Changing an antibody's side chains against cold shock-like protein CspA

The antibody covers a face of CspA where strands display phenylalanines and histidines, bordered by lysine-bearing loops and a short helix. Cold shock proteins typically use such aromatic surfaces to hold single-stranded nucleic acids. All structures and outcomes here are computed, not measured: each change in binding reflects how a model rates the predicted interface.

The target sequence is: METGIVKWFNDAKGFGFIMPENGGKDLFAHFSEIVGDGHKALIENQRVSYVTAQGAKGPHATQIRAM

The starting heavy-chain and light-chain variable domains are: VH: EVKLVESGGDLVKPGGSLKLSCAASGFTFSNADMSWVRQTPDKRLEWVATIKGSDGSTYYPDSVKGRFTISRDNAKNTLYLQIDSLKSEDTAIYFCARLELEEAEWYWGQGTSVTVSS VL: DIVMTQSPATLSVTPGDRVSLSCRASQTVKEQLHWYQQKSHESPRLLIKFANELASGIPSRFSGSGSGSDFTLSINSVEPEDVGVYYCQNQSGNTYTFGGGTKLEIK

The two are predicted to dock like this:
């Protein structure tokens, strides 16, 4: 489990990017990977926890949870 | 390069069962979401199952729920689809597929043909 | 389940024509709406992602618009190589729905 800060998130389209706190490449964040109750969206500068997974085009965040 | 190779398609009778396999390579299979999509003779595309890489949860459309079971063996890099209670409308080419969410790109295998006929 | 309804089923056109293909969702959806082109004996190819973003390598004559439940793929000047079947596809949660397709042909 890793932590990061939401760089931006487009709620209408359902995706955005997370900046890992320990550095490295920004991670694609898709609304279908957000867990928890309520609206499946992220807010700029929100701190989140996640698990990095490898996609066909590169890494992305899974099991995204607000902290 | 992503490579997906399906097998196990056959001619079966209504009410029968069949298990399809898909050998995967070219990516880290164990953490990838994997899907089955079928194309019927009239060229309609229908998603029929997904299994999540993250927690192994499975998803199906209402049309196949209760009859289709998606599963995976990460040690063998293999995806499966168990098809039970087959109906004539299940006749299709079945593709092992992976959707790359960021680019909205589907990666397709060659397909394996299932025909349900008396 | 969400149903995606495409119209028309078949569109017969002359090269140079401006055309629009409709995709309507049975309920309001996010702009997780993608357009694919399938030519004969080929796998579907991505044209437009997230309702209105042109995919890499796709000619600028293709564009997408719409939101909520009503989406449109436009080709502002049809070329002979555009013959094929066009599908819209939505993701809601972890489920996926393809439209029934629009066949584009040159008369």
């Amino acid at each position: 489990m890793e932590t990061g800060i939401v760089k931006w998130f487009n709620d209408a389209k359902g995706f955005g990017f997370i900046m890992p706190e320990n550095g490295g490449k920004d991670l694609f964040a898709h609304f279908s990977e957000i867990v928890g109750d309520g609206h499946k969206a992220l807010i700029e500068n929100q701190r989140v926890s996640y698990v990095t997974a490898q996609g066909a085009k590169g890494p992305h965040a899974t099991q995204i949870r607000a902290m | 390069e992503v490579k997906l190779v399906e097998s196990g398609g056959d001619l079966v009778k209504p009410g029968g069962s069949l298990k399809l396999s898909c050998a995967a390579s070219g990516f880290t299979f164990s953490n990838a979401d994997m899907s089955w999509v079928r194309q019927t003779p009239d060229k309609r595309l229908e998603w029929v199952a997904t299994i999540k890489g993250s927690d192994g949860s499975t998803y199906y459309p209402d049309s196949v729920k209760g009859r289709f079971t998606i599963s995976r063996d990460n040690a063998k890099n293999t995806l499966y689809l168990q098809i039970d209670s087959l109906k004539s409308e299940d006749t299709a080419i079945y593709f092992c597929a992976r959707l790359e969410l960021e680019e909205a790109e589907w990666y397709w295998g060659q397909g394996t043909s299932v025909t349900v006929s008396s | 389940d969400i149903v995606m309804t495409q119209s028309p089923a078949t569109l017969s056109v002359t090269p140079g024509d401006r055309v629009s293909l409709s995709c309507r969702a049975s309920q309001t959806v996010k702009e997780q709406l993608h357009w694919y082109q399938q030519k004969s004996h080929e796998s579907p190819r991505l044209l437009i992602k997230f309702a209105n973003e042109l995919a890499s390598g796709i000619p600028s004559r293709f564009s997408g618009s719409g939101s909520g439940s009503d989406f449109t793929l436009s080709i502002n000047s049809v070329e002979p190589e555009d013959v094929g079947v066009y599908y819209c596809q939505n993701q809601s949660g972890n489920t996926y729905t393809f439209g029934g397709g629009t066949k584009l042909e040159i008369k």

Residues are numbered sequentially along each chain, not by an antibody numbering scheme. Each mutant is built from and compared with the current lead, initially the starting design.

Changing heavy-chain lysine 52 to arginine gives a large predicted loss. The lysine, in CDR-H2, forms a salt bridge with target Glu33. Arginine keeps the charge, yet the mutant cannot be placed reliably, suggesting that the length or shape of the side chain matters too.

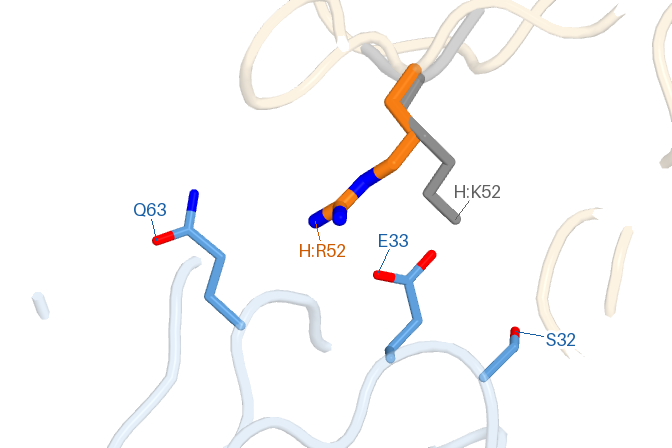
Heavy-chain lysine 52 to arginine, overlaid on the lead's pose near target Ser32, Glu33 and Gln63, with the old side chain gray, the new one orange and the target blue. Each close-up shows one of several predicted models, with close polar atoms joined by dashes; a bond that most other predictions lack is treated as absent in the text.

With heavy-chain glutamate 102 changed to arginine, the mutant ranks better. The glutamate, in CDR-H3, rests against target Phe28. Arginine keeps that contact, reaches Phe17 and hydrogen-bonds to the backbone of Lys57, although heavy-chain Glu100 leaves target Ala56. A flat, positive group that donates hydrogen bonds plausibly suits aromatic rings and a lysine-bearing loop better than an acid does. This becomes the current lead.

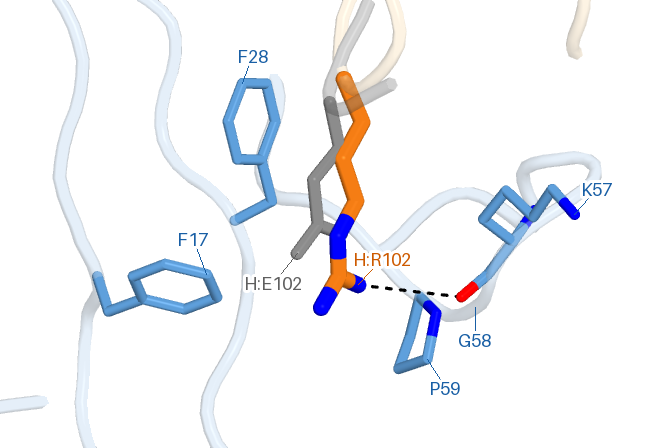
Heavy-chain glutamate 102 to arginine, with target Phe17, Phe28, Lys57, Gly58 and Pro59.

Heavy-chain asparagine 31 to tyrosine makes a poorer predicted binder. This CDR-H1 asparagine has no consistent contact in the current lead, whereas tyrosine lies against target Ala53 and Gln54, and heavy-chain Glu100 and Tyr107 settle against target Ala56. The added contacts leave the loss unexplained, and show that touching more of the target need not improve a design.

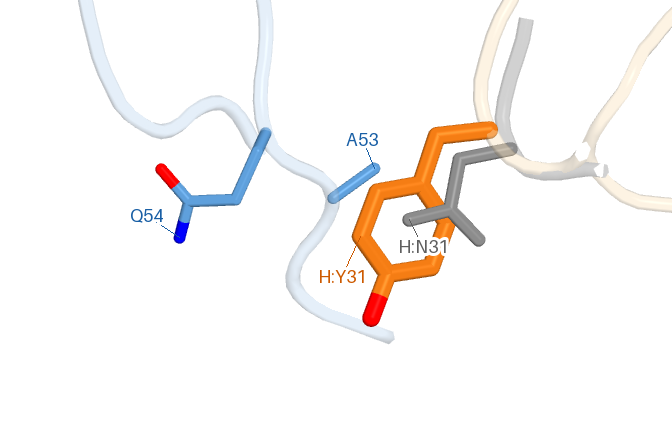
Heavy-chain asparagine 31 to tyrosine, with target Ala53 and Gln54.

Light-chain serine 92 to tryptophan ranks far worse. Both side chains at this CDR-L3 position only graze target Phe31. Nearby, light-chain Lys30 and Gln32 lose hydrogen bonds to the backbone of target Asp11 and Lys13, and Lys30 shifts from target Phe31 to Ala12. The large ring may disturb the neighboring loop while gaining little itself.

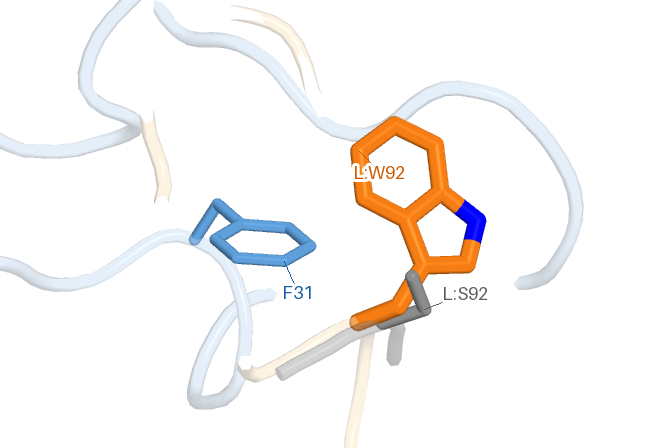
Light-chain serine 92 to tryptophan, with target Phe31.

Pairing heavy-chain lysine 52 to asparagine with light-chain phenylalanine 50 to tryptophan produces a large predicted loss. Asparagine cannot form the salt bridge to target Glu33, and tryptophan enlarges a CDR-L2 residue that sits against target Phe15 and makes a backbone hydrogen bond with Lys13. No dependable pose emerges, and either change could be responsible.

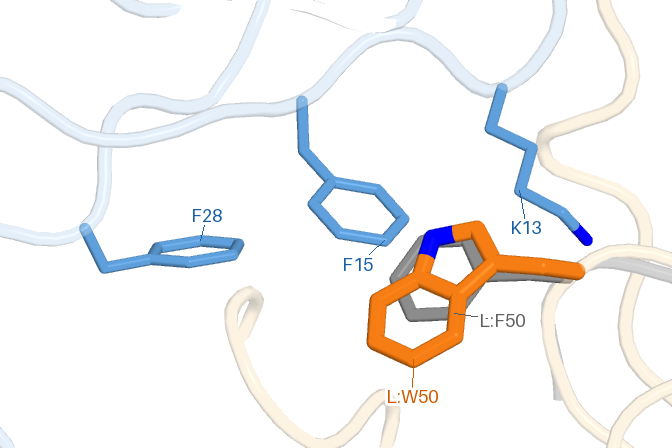
Light-chain phenylalanine 50 to tryptophan, overlaid on the lead's pose near target Lys13, Phe15 and Phe28.

A mutant combining heavy-chain tyrosine 107 to histidine with light-chain serine 92 to arginine is expected to be a much weaker binder. The original residues only brush target Ala56 and Phe31, respectively, yet the mutant's position on the target is uncertain. They may help shape their loops, though the two effects cannot be separated.

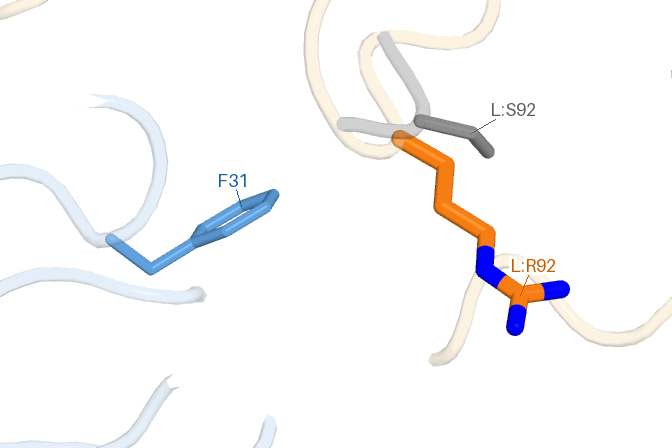
Light-chain serine 92 to arginine, with target Phe31.

Light-chain serine 92 to asparagine ranks worse. Asparagine skims target Phe31 as serine does, but the adjacent light-chain Gln91 loses its packing against that ring, while heavy-chain Tyr107 gains contact with target Ala56. The penalty is milder than with tryptophan, consistent with a position that has little spare room.

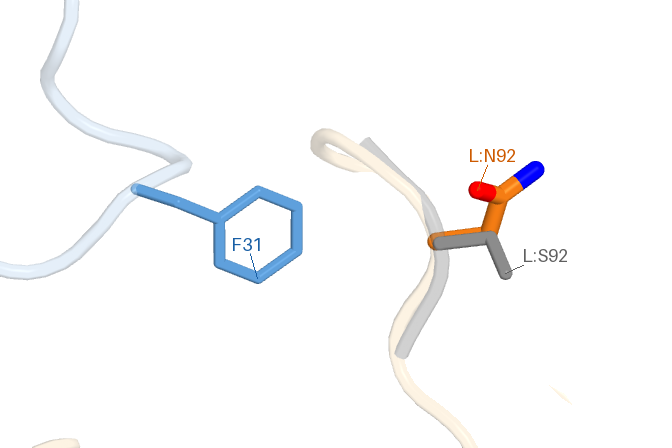
Light-chain serine 92 to asparagine, with target Phe31.

Changing heavy-chain serine 54 to phenylalanine together with light-chain glutamine 91 to serine gives a much poorer predicted binder. In the current lead, the serine lies against target Gln63, and the glutamine covers target Phe31 and hydrogen-bonds to Ser32. The mutant has no trustworthy pose. Added bulk at one site or lost reach at the other could account for it.

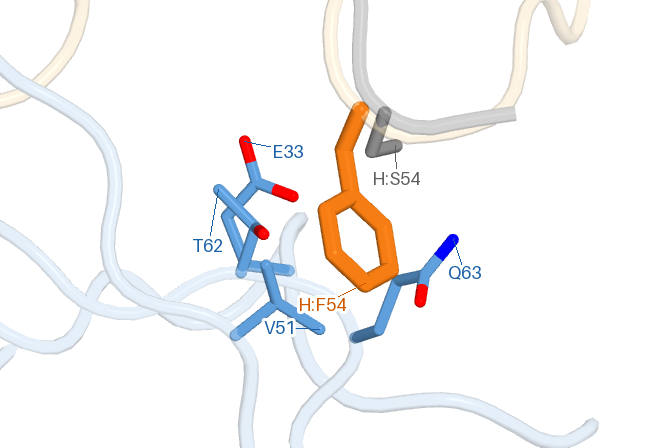
Heavy-chain serine 54 to phenylalanine, overlaid on the lead's pose near target Glu33, Val51, Thr62 and Gln63.

Heavy-chain tyrosine 107 to proline brings a large predicted loss. The tyrosine's faint contact with target Ala56 disappears, and the antibody adopts a different pose. Proline restricts the backbone and removes an aromatic ring at the base of CDR-H3, so the loop may no longer be held in the same shape.

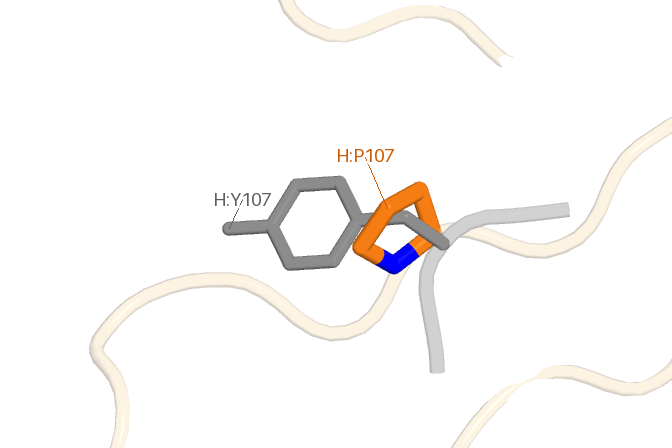
Heavy-chain tyrosine 107 to proline, with the earlier binder overlaid on the new pose and no target residue near enough to draw.

The mutant with heavy-chain lysine 52 changed to tryptophan ranks far worse. A bulky neutral ring replaces the partner of target Glu33, and no convincing placement results. Taken with the arginine mutant, this suggests the site needs lysine's slender, flexible shape as well as its charge.

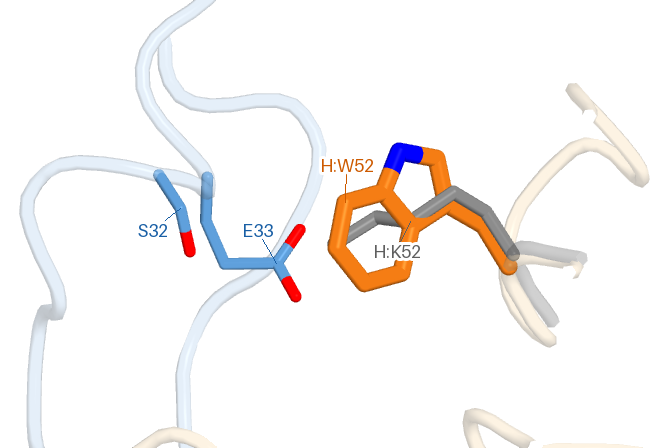
Heavy-chain lysine 52 to tryptophan, overlaid on the lead's pose near target Ser32 and Glu33.

Light-chain glutamine 32 to isoleucine gives a predicted gain. The CDR-L1 glutamine packs against target His30 and Phe31, with hydrogen bonds to His30 and the Lys13 backbone. Isoleucine gives up those bonds and nestles between target Lys13 and Phe31. Light-chain Phe50 trades its hydrogen bond with Lys13 for packing, while light-chain Lys30 moves from target Phe31 to Ala12 and loses its bond to the Asp11 backbone.

A nonpolar side chain probably suits the space between an aromatic ring and lysine's hydrocarbon stem. Similar hydrogen bonds vanish with tryptophan at light-chain position 92, so their loss alone does not decide an outcome. The isoleucine mutant becomes the current lead.

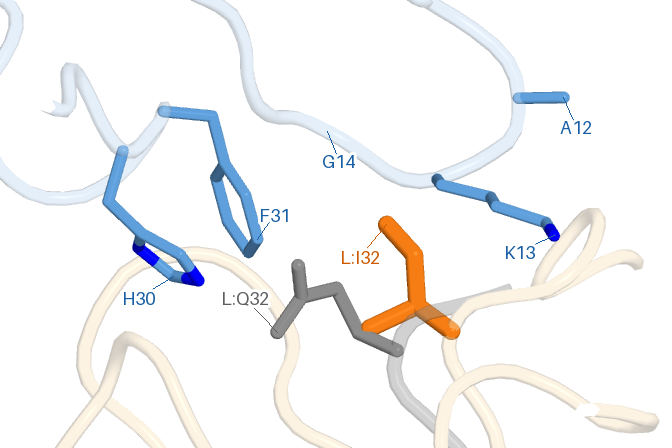
Light-chain glutamine 32 to isoleucine, with target Ala12, Lys13, Gly14, His30 and Phe31.

Combining heavy-chain asparagine 31 to tyrosine with light-chain lysine 30 to tyrosine is expected to weaken binding greatly. The heavy-chain tyrosine leans on target Gln54, which asparagine hardly reaches. The light-chain tyrosine keeps contact with target Ala12 and adds His39, but forfeits lysine's salt bridge to Asp11. That may be costly, though the heavy-chain change already ranks worse alone in an earlier lead.

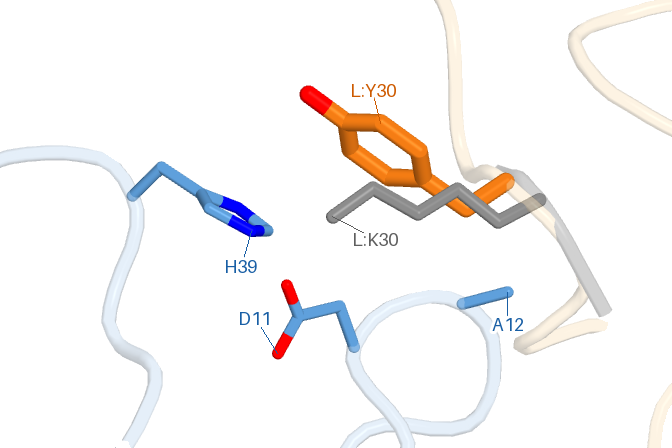
Light-chain lysine 30 to tyrosine, with target Asp11, Ala12 and His39.

Heavy-chain serine 54 to asparagine is a poorer predicted binder. Serine, in CDR-H2, sits against target Gln63 and shares a backbone hydrogen bond with it. Asparagine loses both and only grazes target Glu33, Thr62 and Gln63. A small residue seems to let this loop approach more closely.

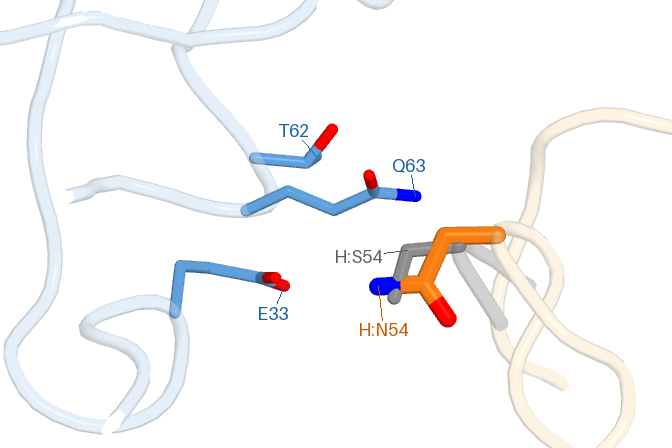
Heavy-chain serine 54 to asparagine, with target Glu33, Thr62 and Gln63.

Light-chain serine 92 to phenylalanine results in a large predicted loss. The ring makes no lasting target contact, even with Phe31. Light-chain Glu31 loses its packing and salt bridge with target Lys13, although light-chain Lys30 regains its bond to the target Asp11 backbone. Again, a larger residue here appears to unsettle its neighbors.

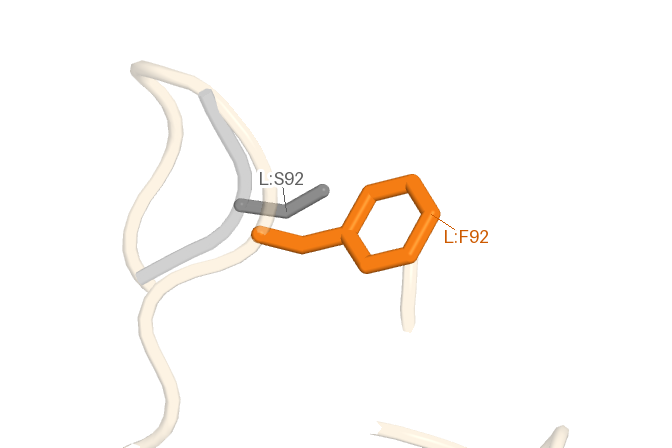
Light-chain serine 92 to phenylalanine, with no target residue near enough to draw.

With heavy-chain alanine 104 changed to glutamine and light-chain glutamate 31 to leucine, the mutant ranks better. The CDR-H3 alanine has no regular contact, and glutamine just brushes target His30. Leucine keeps glutamate's backbone hydrogen bond with target Ala12 and its packing against Ala12 and Lys13, but drops the salt bridge to Lys13. Elsewhere, heavy-chain Asn31 and light-chain Asn94 gain hydrogen bonds to the backbone of target Gln54 and Ser32, respectively. Heavy-chain Ser54 loses its packing with target Gln63, and light-chain Asn52 its bond to target Lys13.

Leucine may suit the lysine's stem, but neither change is tested alone, so neither can take the credit. Both carry forward into the current lead.

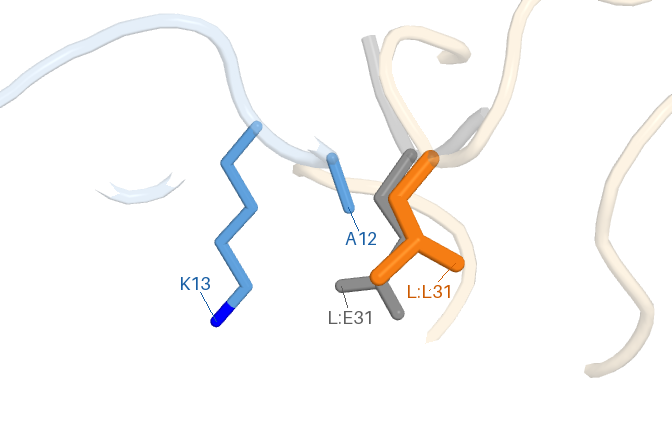
Light-chain glutamate 31 to leucine, with target Ala12 and Lys13.

Heavy-chain asparagine 31 to tyrosine, made in this lead, ranks worse. Tyrosine again lies against target Ala53 and Gln54, now at the expense of asparagine's hydrogen bond to the Gln54 backbone. That bond cannot be the whole explanation, since the same change also loses in a lead that lacks it.

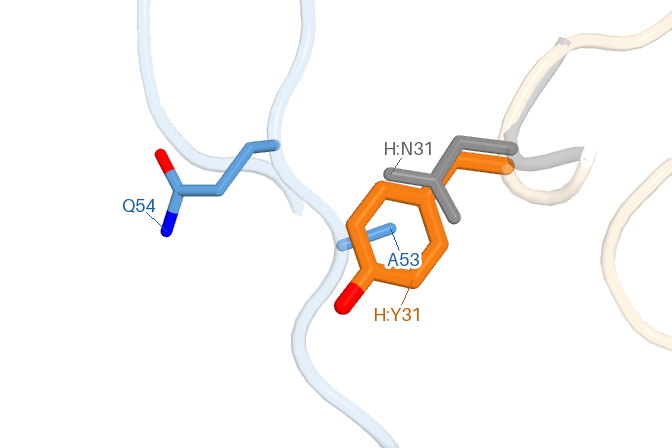
Heavy-chain asparagine 31 to tyrosine, with target Ala53 and Gln54.

The best design carries heavy-chain Arg102 and Gln104 with light-chain Leu31 and Ile32. It ranks far better than the start, and its interface is predicted with confidence.

Its sequence is: VH: EVKLVESGGDLVKPGGSLKLSCAASGFTFSNADMSWVRQTPDKRLEWVATIKGSDGSTYYPDSVKGRFTISRDNAKNTLYLQIDSLKSEDTAIYFCARLELREQEWYWGQGTSVTVSS VL: DIVMTQSPATLSVTPGDRVSLSCRASQTVKLILHWYQQKSHESPRLLIKFANELASGIPSRFSGSGSGSDFTLSINSVEPEDVGVYYCQNQSGNTYTFGGGTKLEIK

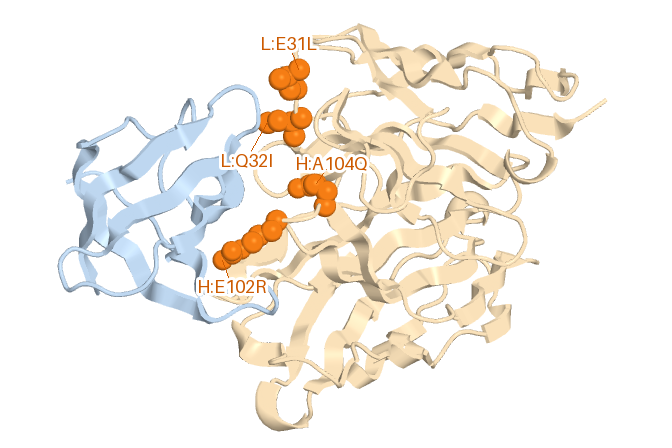
The whole final complex, with the target pale blue, the antibody pale orange and the changed side chains as orange spheres.

On the target's aromatic face, the predictions favor heavy-chain Leu101 against Phe28 and His30, and arginine over glutamate at heavy-chain 102, where it covers Phe28 and hydrogen-bonds to the backbone of Lys57 and Pro59. Around target Lys13, they favor nonpolar packing from light-chain Ile32, which also meets target Phe31, alongside light-chain Phe50 and Leu31, the leucine supported only in combination with heavy-chain Gln104.

Salt bridges persist from heavy-chain Lys52 to target Glu33, light-chain Lys30 to target Asp11, and light-chain Glu53 to target Lys13. The predictions favor keeping heavy-chain Lys52 in particular, with small serines at heavy-chain 54 and light-chain 92. They disfavor proline at heavy-chain 107, tyrosine at heavy-chain 31, and large rings added simply to fill space.